A binder for this site on the FAD assembly factor SdhE, from Candidatus Endolissoclinum faulkneri, faces a surface of helices and loops where acidic and basic side chains lie among a few hydrophobic ones. Covering polar groups strips away their water, a cost that hydrogen bonds, salt bridges and close packing have to repay.

Target sequence: MTKALEARKKQLRYRSTHTGSKDTELILGQFANKHLESLGESDLDKYEHLLNIEHNLLYRLITNKKIPDKELDTSVLQMLRMLTLNCIK

Starting antibody Fv: VH: EVQLVESGGDLVKPGGSLKLSCAASGFNFKYFGMSWVRQTPDKRLEWVATISSSGSYIYYPDTVKGRFTISRDNAKNTLYLQMSSLKSEDTAMYYCTRLLESGDSRGGVFEYWGQGTSVTVSS VL: NIMMTQSPSSLAVSAGEKVTMNCKSSQSLFDSKDGENNLAWYQQKPGQSPKLLIYWASTRYSGVPDRFTGSGSGTDFTLTISSVQTEDLAVYYCHQYLPNSPSTFGGGTKLEIK

A model of the two together, with the target as the first chain:
Amino acid sequence: MTKALEARKKQLRYRSTHTGSKDTELILGQFANKHLESLGESDLDKYEHLLNIEHNLLYRLITNKKIPDKELDTSVLQMLRMLTLNCIK
Amino acid sequence: EVQLVESGGDLVKPGGSLKLSCAASGFNFKYFGMSWVRQTPDKRLEWVATISSSGSYIYYPDTVKGRFTISRDNAKNTLYLQMSSLKSEDTAMYYCTRLLESGDSRGGVFEYWGQGTSVTVSS
Amino acid sequence: NIMMTQSPSSLAVSAGEKVTMNCKSSQSLFDSKDGENNLAWYQQKPGQSPKLLIYWASTRYSGVPDRFTGSGSGTDFTLTISSVQTEDLAVYYCHQYLPNSPSTFGGGTKLEIK
Repeated sequence: MTKALEARKKQLRYRSTHTGSKDTELILGQFANKHLESLGESDLDKYEHLLNIEHNLLYRLITNKKIPDKELDTSVLQMLRMLTLNCIK
Repeated sequence: EVQLVESGGDLVKPGGSLKLSCAASGFNFKYFGMSWVRQTPDKRLEWVATISSSGSYIYYPDTVKGRFTISRDNAKNTLYLQMSSLKSEDTAMYYCTRLLESGDSRGGVFEYWGQGTSVTVSS
Repeated sequence: NIMMTQSPSSLAVSAGEKVTMNCKSSQSLFDSKDGENNLAWYQQKPGQSPKLLIYWASTRYSGVPDRFTGSGSGTDFTLTISSVQTEDLAVYYCHQYLPNSPSTFGGGTKLEIK
């Protein structure tokens, strides 16, 4: 379990900076640097799900351009949205 | 790699019942909304049912409401469609689809489609 | 239910030509909540399942070639293929997915390559 969890976090860190979209990579990379290591398993599942969302939709969700479906409106999504607000300067 | 594999399509008589399955792999099944979409012999597409990621929201068009039941087992990564009181109009290829998002409304974009399973309702 | 009408029902063109096909809805597909027209386009090649091309009327799905362009708003929408390739032989479907209406599809446009 511990080695599997470490491998999972390493893979998710890589995916955060290699989404195939420069727009999302900046925000997701900053999130990974700041928060990924401290996420519990439940929040890690939620983050991994966000990385599986199609990148045009994901960008709209994390930049506050689209109201998320109710079951997607999670604490992890809100953390990403807060990072985006801090990047607007 | 996202994969959706339907099974359970068959020839049945009017008034009969059938249960379709869709095995999903390559993604976090429990976080995506899922739908069934059918294609009739004249090649028209019809939305049949939607179930949200947790299963808390379920939607049907009037044409199948009360006869069809969509369900999911998130532990087994499987989507189901229980069909009853089948009519000749239900003859179609049935596609399992994954939505772009969680599926908490009647609308939704069908991002991935399985290969389909064929249902024929004939006397 | 929102009726979706596609035209033409079929057409044939030579490889390299520009193709335009139309989709009309019986009511506006603009969703003020997300600021987008809730219209998608799908491609179905012979013997295959449909594949998503475009959503939000003009947003190309990841990996779709840029020769595919969606446009239009309200009730009138267009799919354009700027330079048709032989692998583009397919039926193309439009689809409305407004959150408060049952999803409905157009009848399709069959594209053939001469």

All structures and effects described here are computed predictions about the interface, not measurements. Antibody residues are marked HC (heavy chain) or LC (light chain), and unmarked residues belong to the target. Numbering is sequential along each chain. Each variant is built on the running best, initially the starting design, and compared with it.

## HC E111L

What happens when leucine replaces HC Glu111, a CDR-H3 residue that only grazes the target's Glu54?

Prediction: A large loss, so the starting design stays. HC Leu111 has no lasting contact with the target. HC Asn28 and HC Tyr31 gain hydrogen bonds to Asn52 and Glu48 respectively, but HC Phe32 leaves His49, and LC Tyr55 loses its packing with Glu54 and its bond to the Leu57 backbone. Such scattered changes suggest that the glutamate helps position its neighbours.

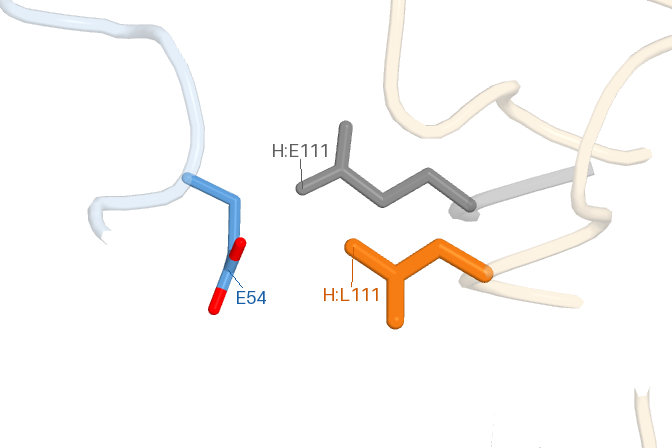
HC E111L near Glu54, with the old side chain in gray, the new one in orange and the target in blue. Each close-up shows one of several predicted models, with close polar atoms joined by dashes; the discussion ignores those that don't recur across predictions.

## HC Y31F and LC Y55F

HC Tyr31 in CDR-H1 lies against Asp45 and His49, bonding to the latter through its backbone. Framework residue LC Tyr55 rests on Glu54 and hydrogen bonds to it and to the Leu57 backbone. What if both become phenylalanine?

Prediction: Binding is improved, and this variant becomes the running best. HC Phe31 keeps the old contacts and adds Lys46. LC Phe55 still rests on Glu54 but gives up its hydrogen bonds, and LC Ser62 also stops bonding to Glu54. Burying fewer hydroxyls may cost less, though this variant cannot separate the two substitutions.

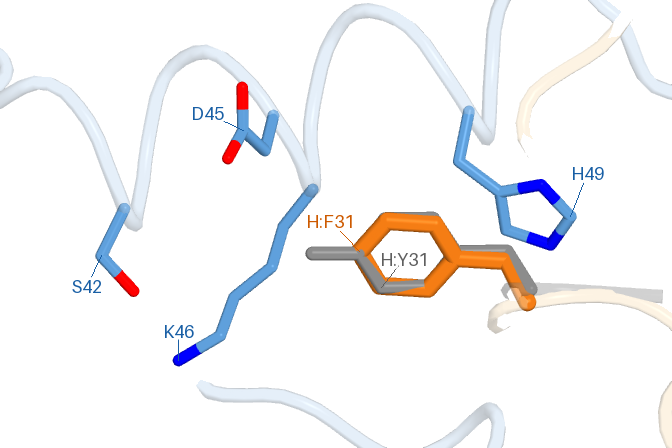
HC Y31F with the target's Ser42, Asp45, Lys46 and His49.

## HC R106E

HC Arg106 in CDR-H3 has no consistent contact with the target. Does reversing its charge matter?

Prediction: The variant ranks better, and the substitution is carried forward. HC Glu106 also stays clear of the target, so contacts do not explain the gain. Longer-range electrostatics or a change in the loop's preferred shape are possibilities.

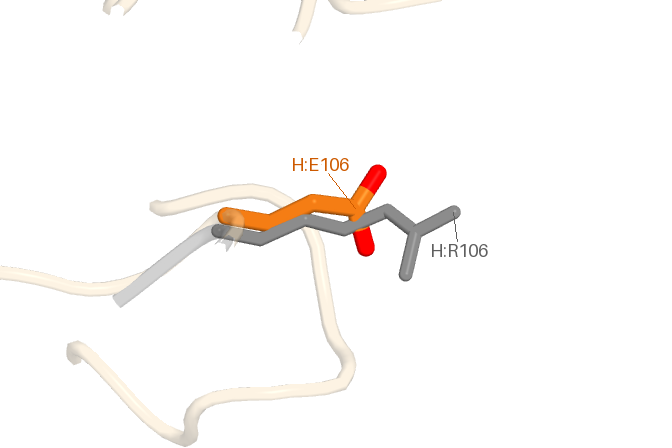
HC R106E, with no target residue near enough to be drawn.

## LC Y61I

LC Tyr61 in CDR-L2 leans against Glu54. How does isoleucine compare?

Prediction: Binding is essentially unchanged, and the tyrosine stays. LC Ile61 meets the same glutamate, while elsewhere HC Lys30 gains a salt bridge to Asp45 and LC Trp56 loses touch with Asn56. An aliphatic side chain seems to cover this spot about as well as a ring.

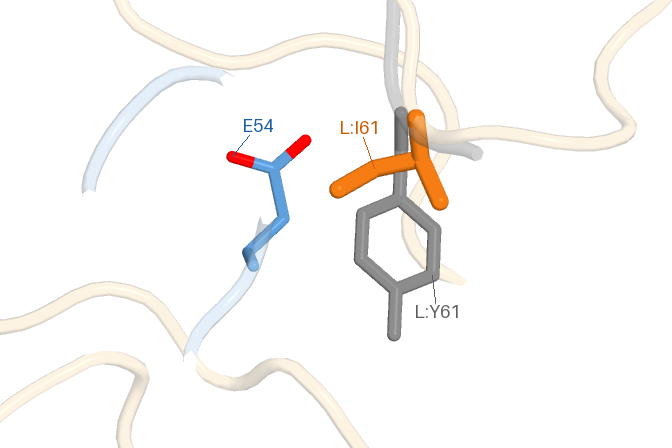
LC Y61I beside the target's Glu54.

## HC F32W

In the running best, HC Phe32 of CDR-H1 sits against His49. What does the larger ring system of tryptophan do here?

Prediction: It is expected to enhance affinity, and it joins the running best. HC Trp32 keeps His49 and also reaches Asn52 and Ile53. The broad indole probably covers more of the helix end, including the hydrophobic surface of the isoleucine.

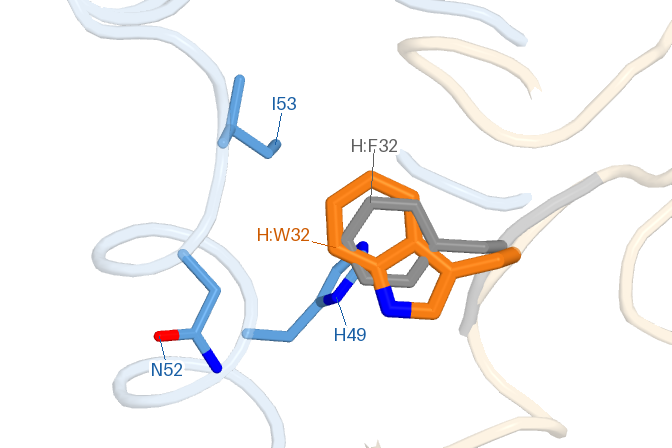
HC F32W with the target's His49, Asn52 and Ile53.

## HC S102L

HC Ser102 in CDR-H3 touches Glu71 and hydrogen bonds to the Leu72 backbone, while its own backbone bonds to Asp69. How does leucine fare in its place?

Prediction: Binding is sharply reduced, and the serine is retained. HC Leu102 keeps the backbone bond and presses against Asp69, Glu71 and Leu72, but the hydrogen bond to Leu72 is gone, and HC Phe31 slips off Lys46. Extra hydrophobic bulk between acidic residues is probably a poor trade for a well-placed hydroxyl.

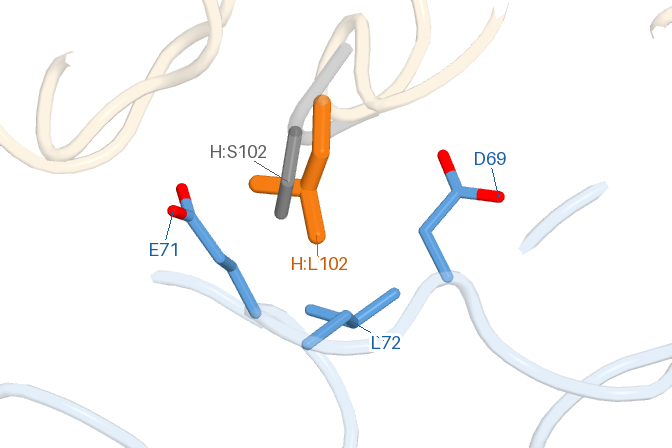
HC S102L among the target's Asp69, Glu71 and Leu72.

## HC W32V

HC Trp32 spans His49, Asn52 and Ile53. What follows from putting valine there?

Prediction: The variant ranks far worse and is set aside. HC Val32 only brushes His49, and HC Ser102 loses contact with Glu71, although HC Lys30 gains a salt bridge to Asp45. Valine is hydrophobic but apparently too short to cover this patch.

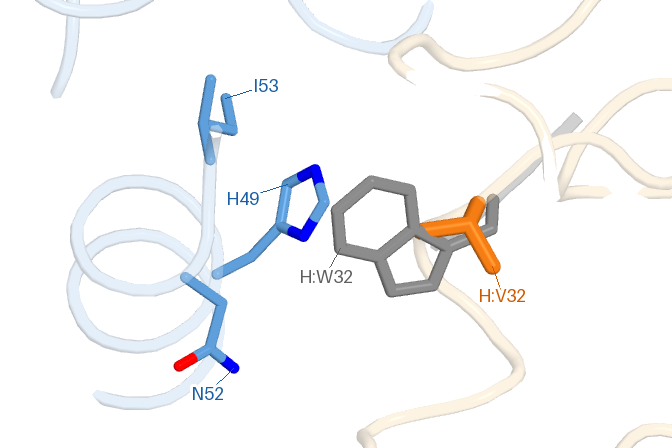
HC W32V with the target's His49, Asn52 and Ile53.

## HC F31Y

HC Phe31 lies along Asp45, Lys46 and His49. What is the effect of restoring the original tyrosine?

Prediction: The variant ranks about level with the running best, which keeps phenylalanine. HC Tyr31 loses Lys46 but retains the other contacts, including the backbone bond to His49. The hydroxyl seems to matter little. This hints that LC Y55F supplied the earlier paired gain, though the surrounding design has changed since then.

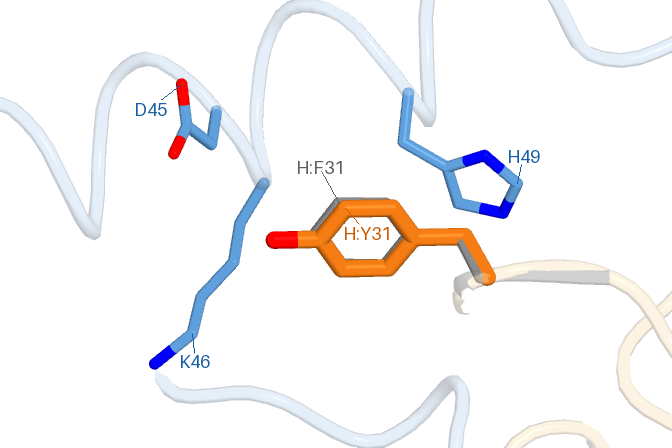
HC F31Y beside the target's Asp45, Lys46 and His49.

## HC F31G

HC Phe31 meets Asp45, Lys46 and His49 with its ring and also bonds to His49 through its backbone. What if glycine leaves only the backbone?

Prediction: The loss is large, and the substitution is dropped. The complex cannot be modelled with confidence, so no new contacts can be assigned. Since phenylalanine and tyrosine perform alike, the ring is probably what counts, though glycine may also loosen the loop.

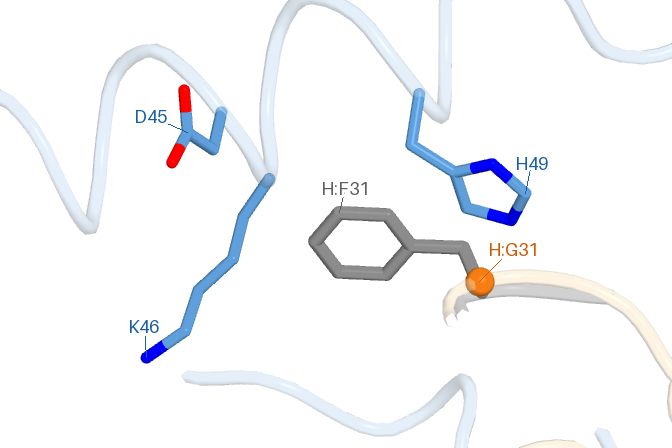
HC F31G laid onto the earlier design's pose, with the target's Asp45, Lys46 and His49.

## HC W32S

How does small, polar serine compare with HC Trp32 against His49, Asn52 and Ile53?

Prediction: Affinity is expected to fall steeply, so tryptophan stays. HC Ser32 makes no persistent target contact. HC Ser102 gains a hydrogen bond to Asp69, but HC Phe31 loses Lys46, HC Ser53 loses its backbone bond to Glu71, and HC Glu101 no longer bonds to the Asp69 backbone. As with valine, missing bulk is the likely cause, and its effects seem to spread to neighbouring loops.

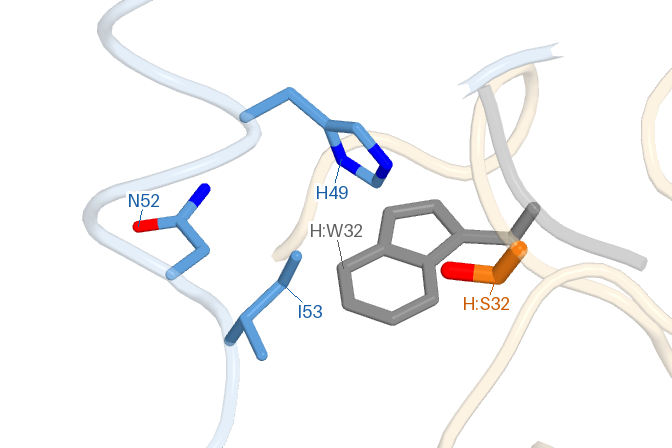
HC W32S with the target's His49, Asn52 and Ile53.

## HC G103S

HC Gly103 in CDR-H3 bonds to Asp69 through its backbone. What does adding a serine side chain do?

Prediction: There is no appreciable change, and the glycine remains. HC Ser103 makes the same backbone bond, while HC Ser102 loses its own to Asp69. There appears to be room for a small side chain, but it finds no new partner.

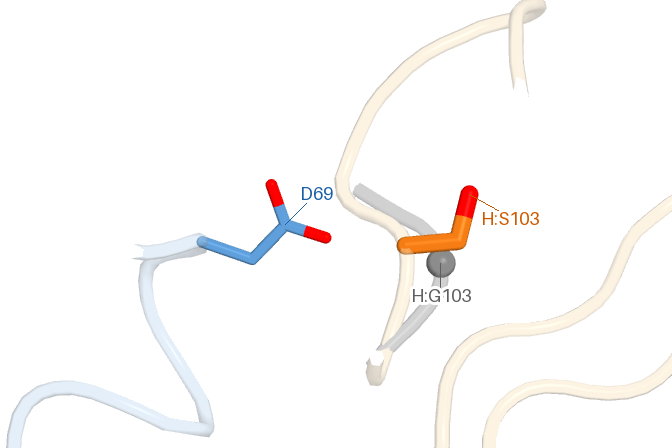
HC G103S next to the target's Asp69.

## HC D104Y

HC Asp104 in CDR-H3 hydrogen bonds to the Lys70 backbone and sits against Asp69, close to a like charge. How does uncharged tyrosine compare?

Prediction: Binding is reduced, and the aspartate is kept. HC Tyr104 lies against Asp69 and Lys70 without the hydrogen bond. HC Ser102 gains a bond to Asp69, but HC Glu101 loses its contacts there and HC Tyr57 leaves Lys70. The aspartate's bond and compact fit probably outweigh its charge repulsion.

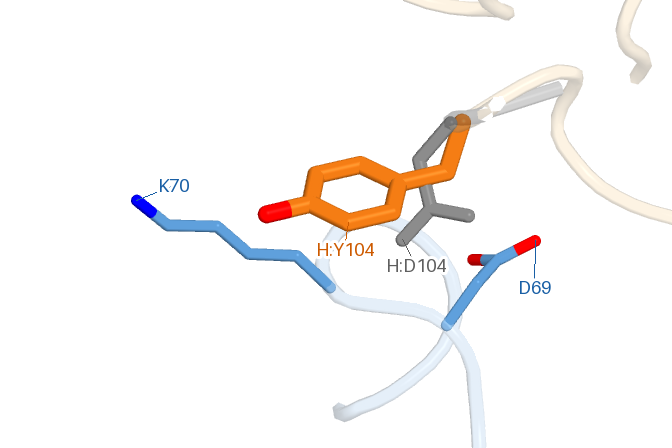
HC D104Y with the target's Asp69 and Lys70.

## HC L100V and HC S102G

In CDR-H3, HC Leu100 touches Glu54, while HC Ser102 touches Glu71 and bonds to Asp69 and the Leu72 backbone. What if they shrink to valine and glycine, respectively?

Prediction: The pair ranks worse, and neither substitution is adopted. HC Val100 contacts Leu57 instead of Glu54, and HC Gly102 keeps only the backbone bond to Asp69. As with leucine at HC position 102, the bond to Leu72 disappears, which may contribute, but either substitution could be responsible.

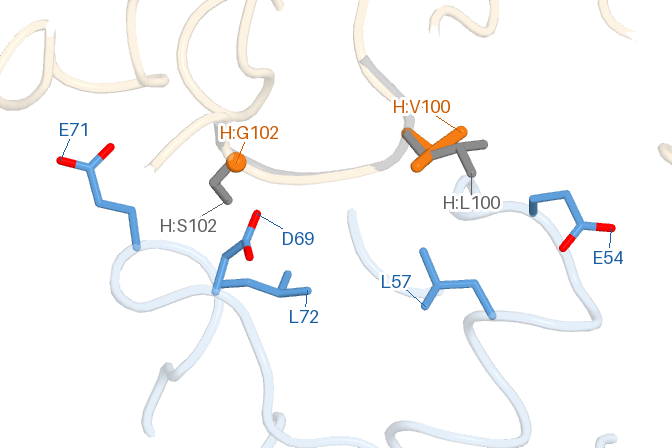
HC S102G and HC L100V with the target's Glu54, Leu57, Asp69, Glu71 and Leu72.

## HC E101D and LC E36N

HC Glu101 in CDR-H3 forms a salt bridge with Lys66, bonds to the Asp69 backbone and lies against Leu57, Asp69 and Leu72. LC Glu36 in CDR-L1 forms a salt bridge with Arg60. What if the first is shortened to aspartate and the second becomes asparagine?

Prediction: Binding is greatly reduced, and both glutamates stay. No reliable arrangement of the complex emerges. Aspartate may fall short of Lys66, and asparagine lacks the charge to pair with Arg60, but their shares of the loss are unknown.

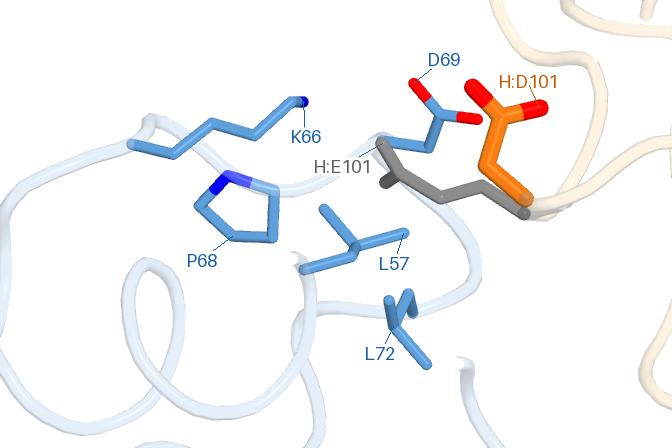
HC E101D laid onto the earlier design's pose, with the target's Leu57, Lys66, Pro68, Asp69 and Leu72.

## HC W32N and LC D34Y

HC Trp32 covers His49, Asn52 and Ile53. LC Asp34 in CDR-L1 forms a salt bridge with Lys66 and bonds to Arg60 through its backbone. What results from asparagine at the first position and tyrosine at the second?

Prediction: The variant ranks far below the running best and is discarded. Its placement on the target is too uncertain to read contacts from. The earlier small replacements for HC Trp32 suggest that asparagine could be enough to cause this, so the effect of removing the LC Asp34 charge remains open.

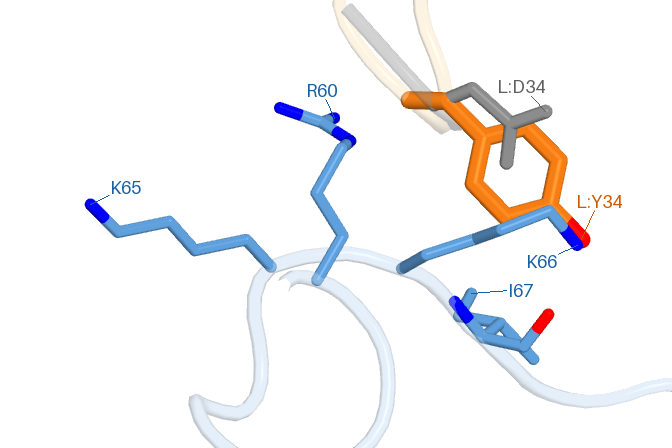
LC D34Y laid onto the earlier design's pose, with the target's Arg60, Lys65, Lys66 and Ile67.

## HC E101S

HC Glu101 pairs with Lys66 and contacts Leu57, Asp69 and Leu72, with its charge close to that of Asp69. What does serine do as the only substitution?

Prediction: It brings a large loss and is not kept. The model offers no dependable binding position. This time the effect traces to HC position 101 alone, and it suggests that the glutamate's reach and salt bridge are worth more than relief from the nearby like charge.

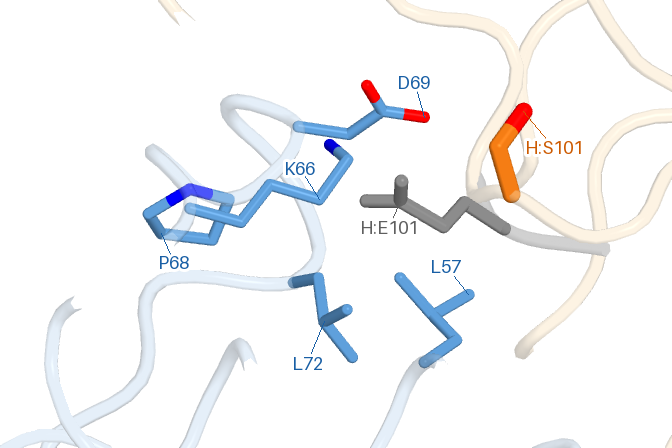
HC E101S laid onto the earlier design's pose, with the target's Leu57, Lys66, Pro68, Asp69 and Leu72.

## HC S102H and LC D34Q

HC Ser102 touches Glu71 and bonds to Asp69 and the Leu72 backbone, while LC Asp34 engages Lys66 and Arg60. What if they become histidine and glutamine, respectively?

Prediction: Affinity is expected to drop markedly, leaving the running best in place. HC His102 bonds to His49 and touches Asp69, Glu71 and Leu72, but lacks the bond to the Leu72 backbone. LC Gln34 turns to Ile67, giving up the Lys66 salt bridge. HC Glu101 and HC Gly103 both lose hydrogen bonds to Asp69. Crowding in CDR-H3, the lost charge pair or both could be at work.

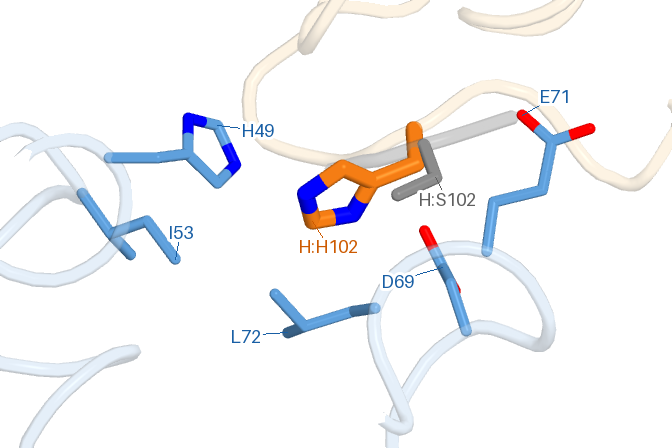
HC S102H with the target's His49, Ile53, Asp69, Glu71 and Leu72.

## What the target asks of a binder

The best design overall carries HC Y31F, HC F32W, HC R106E and LC Y55F. It shows a large predicted gain over the start, and its interface is modelled with confidence.

Final sequence: VH: EVQLVESGGDLVKPGGSLKLSCAASGFNFKFWGMSWVRQTPDKRLEWVATISSSGSYIYYPDTVKGRFTISRDNAKNTLYLQMSSLKSEDTAMYYCTRLLESGDSEGGVFEYWGQGTSVTVSS VL: NIMMTQSPSSLAVSAGEKVTMNCKSSQSLFDSKDGENNLAWYQQKPGQSPKLLIFWASTRYSGVPDRFTGSGSGTDFTLTISSVQTEDLAVYYCHQYLPNSPSTFGGGTKLEIK

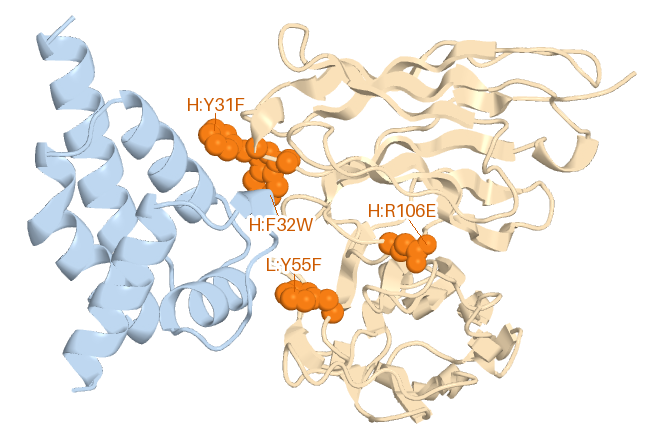
The final complex, with the target in pale blue, the binder in pale orange and side chains that differ from the start as orange spheres.

Along the target from Asp45 to Ile53, the predictions favor aromatic cover: phenylalanine or tyrosine at HC position 31, and tryptophan at HC position 32. Near Glu54 they favor phenylalanine at LC position 55, on indirect evidence, and accept tyrosine or isoleucine at LC position 61.

Between Lys66 and Leu72, they favor a closely fitted polar CDR-H3, with HC Glu101 reaching Lys66, HC Ser102 bonding to the Leu72 backbone and HC Asp104 to that of Lys70. Glycine or serine suits HC position 103. LC Asp34 and LC Glu36 pair with Lys66 and Arg60, though neither is tested alone. The CDR-H2 serines that bond to Glu71, and LC Trp56 against Leu57 and Arg60, are present in the model but never varied. Glutamate is favored at HC positions 106 and 111, despite little or no direct contact.

The predictions argue against shrinking the CDR-H1 aromatics, putting bulk at HC position 102, or removing a hydrogen-bonding CDR-H3 acid merely because it lies near another negative charge.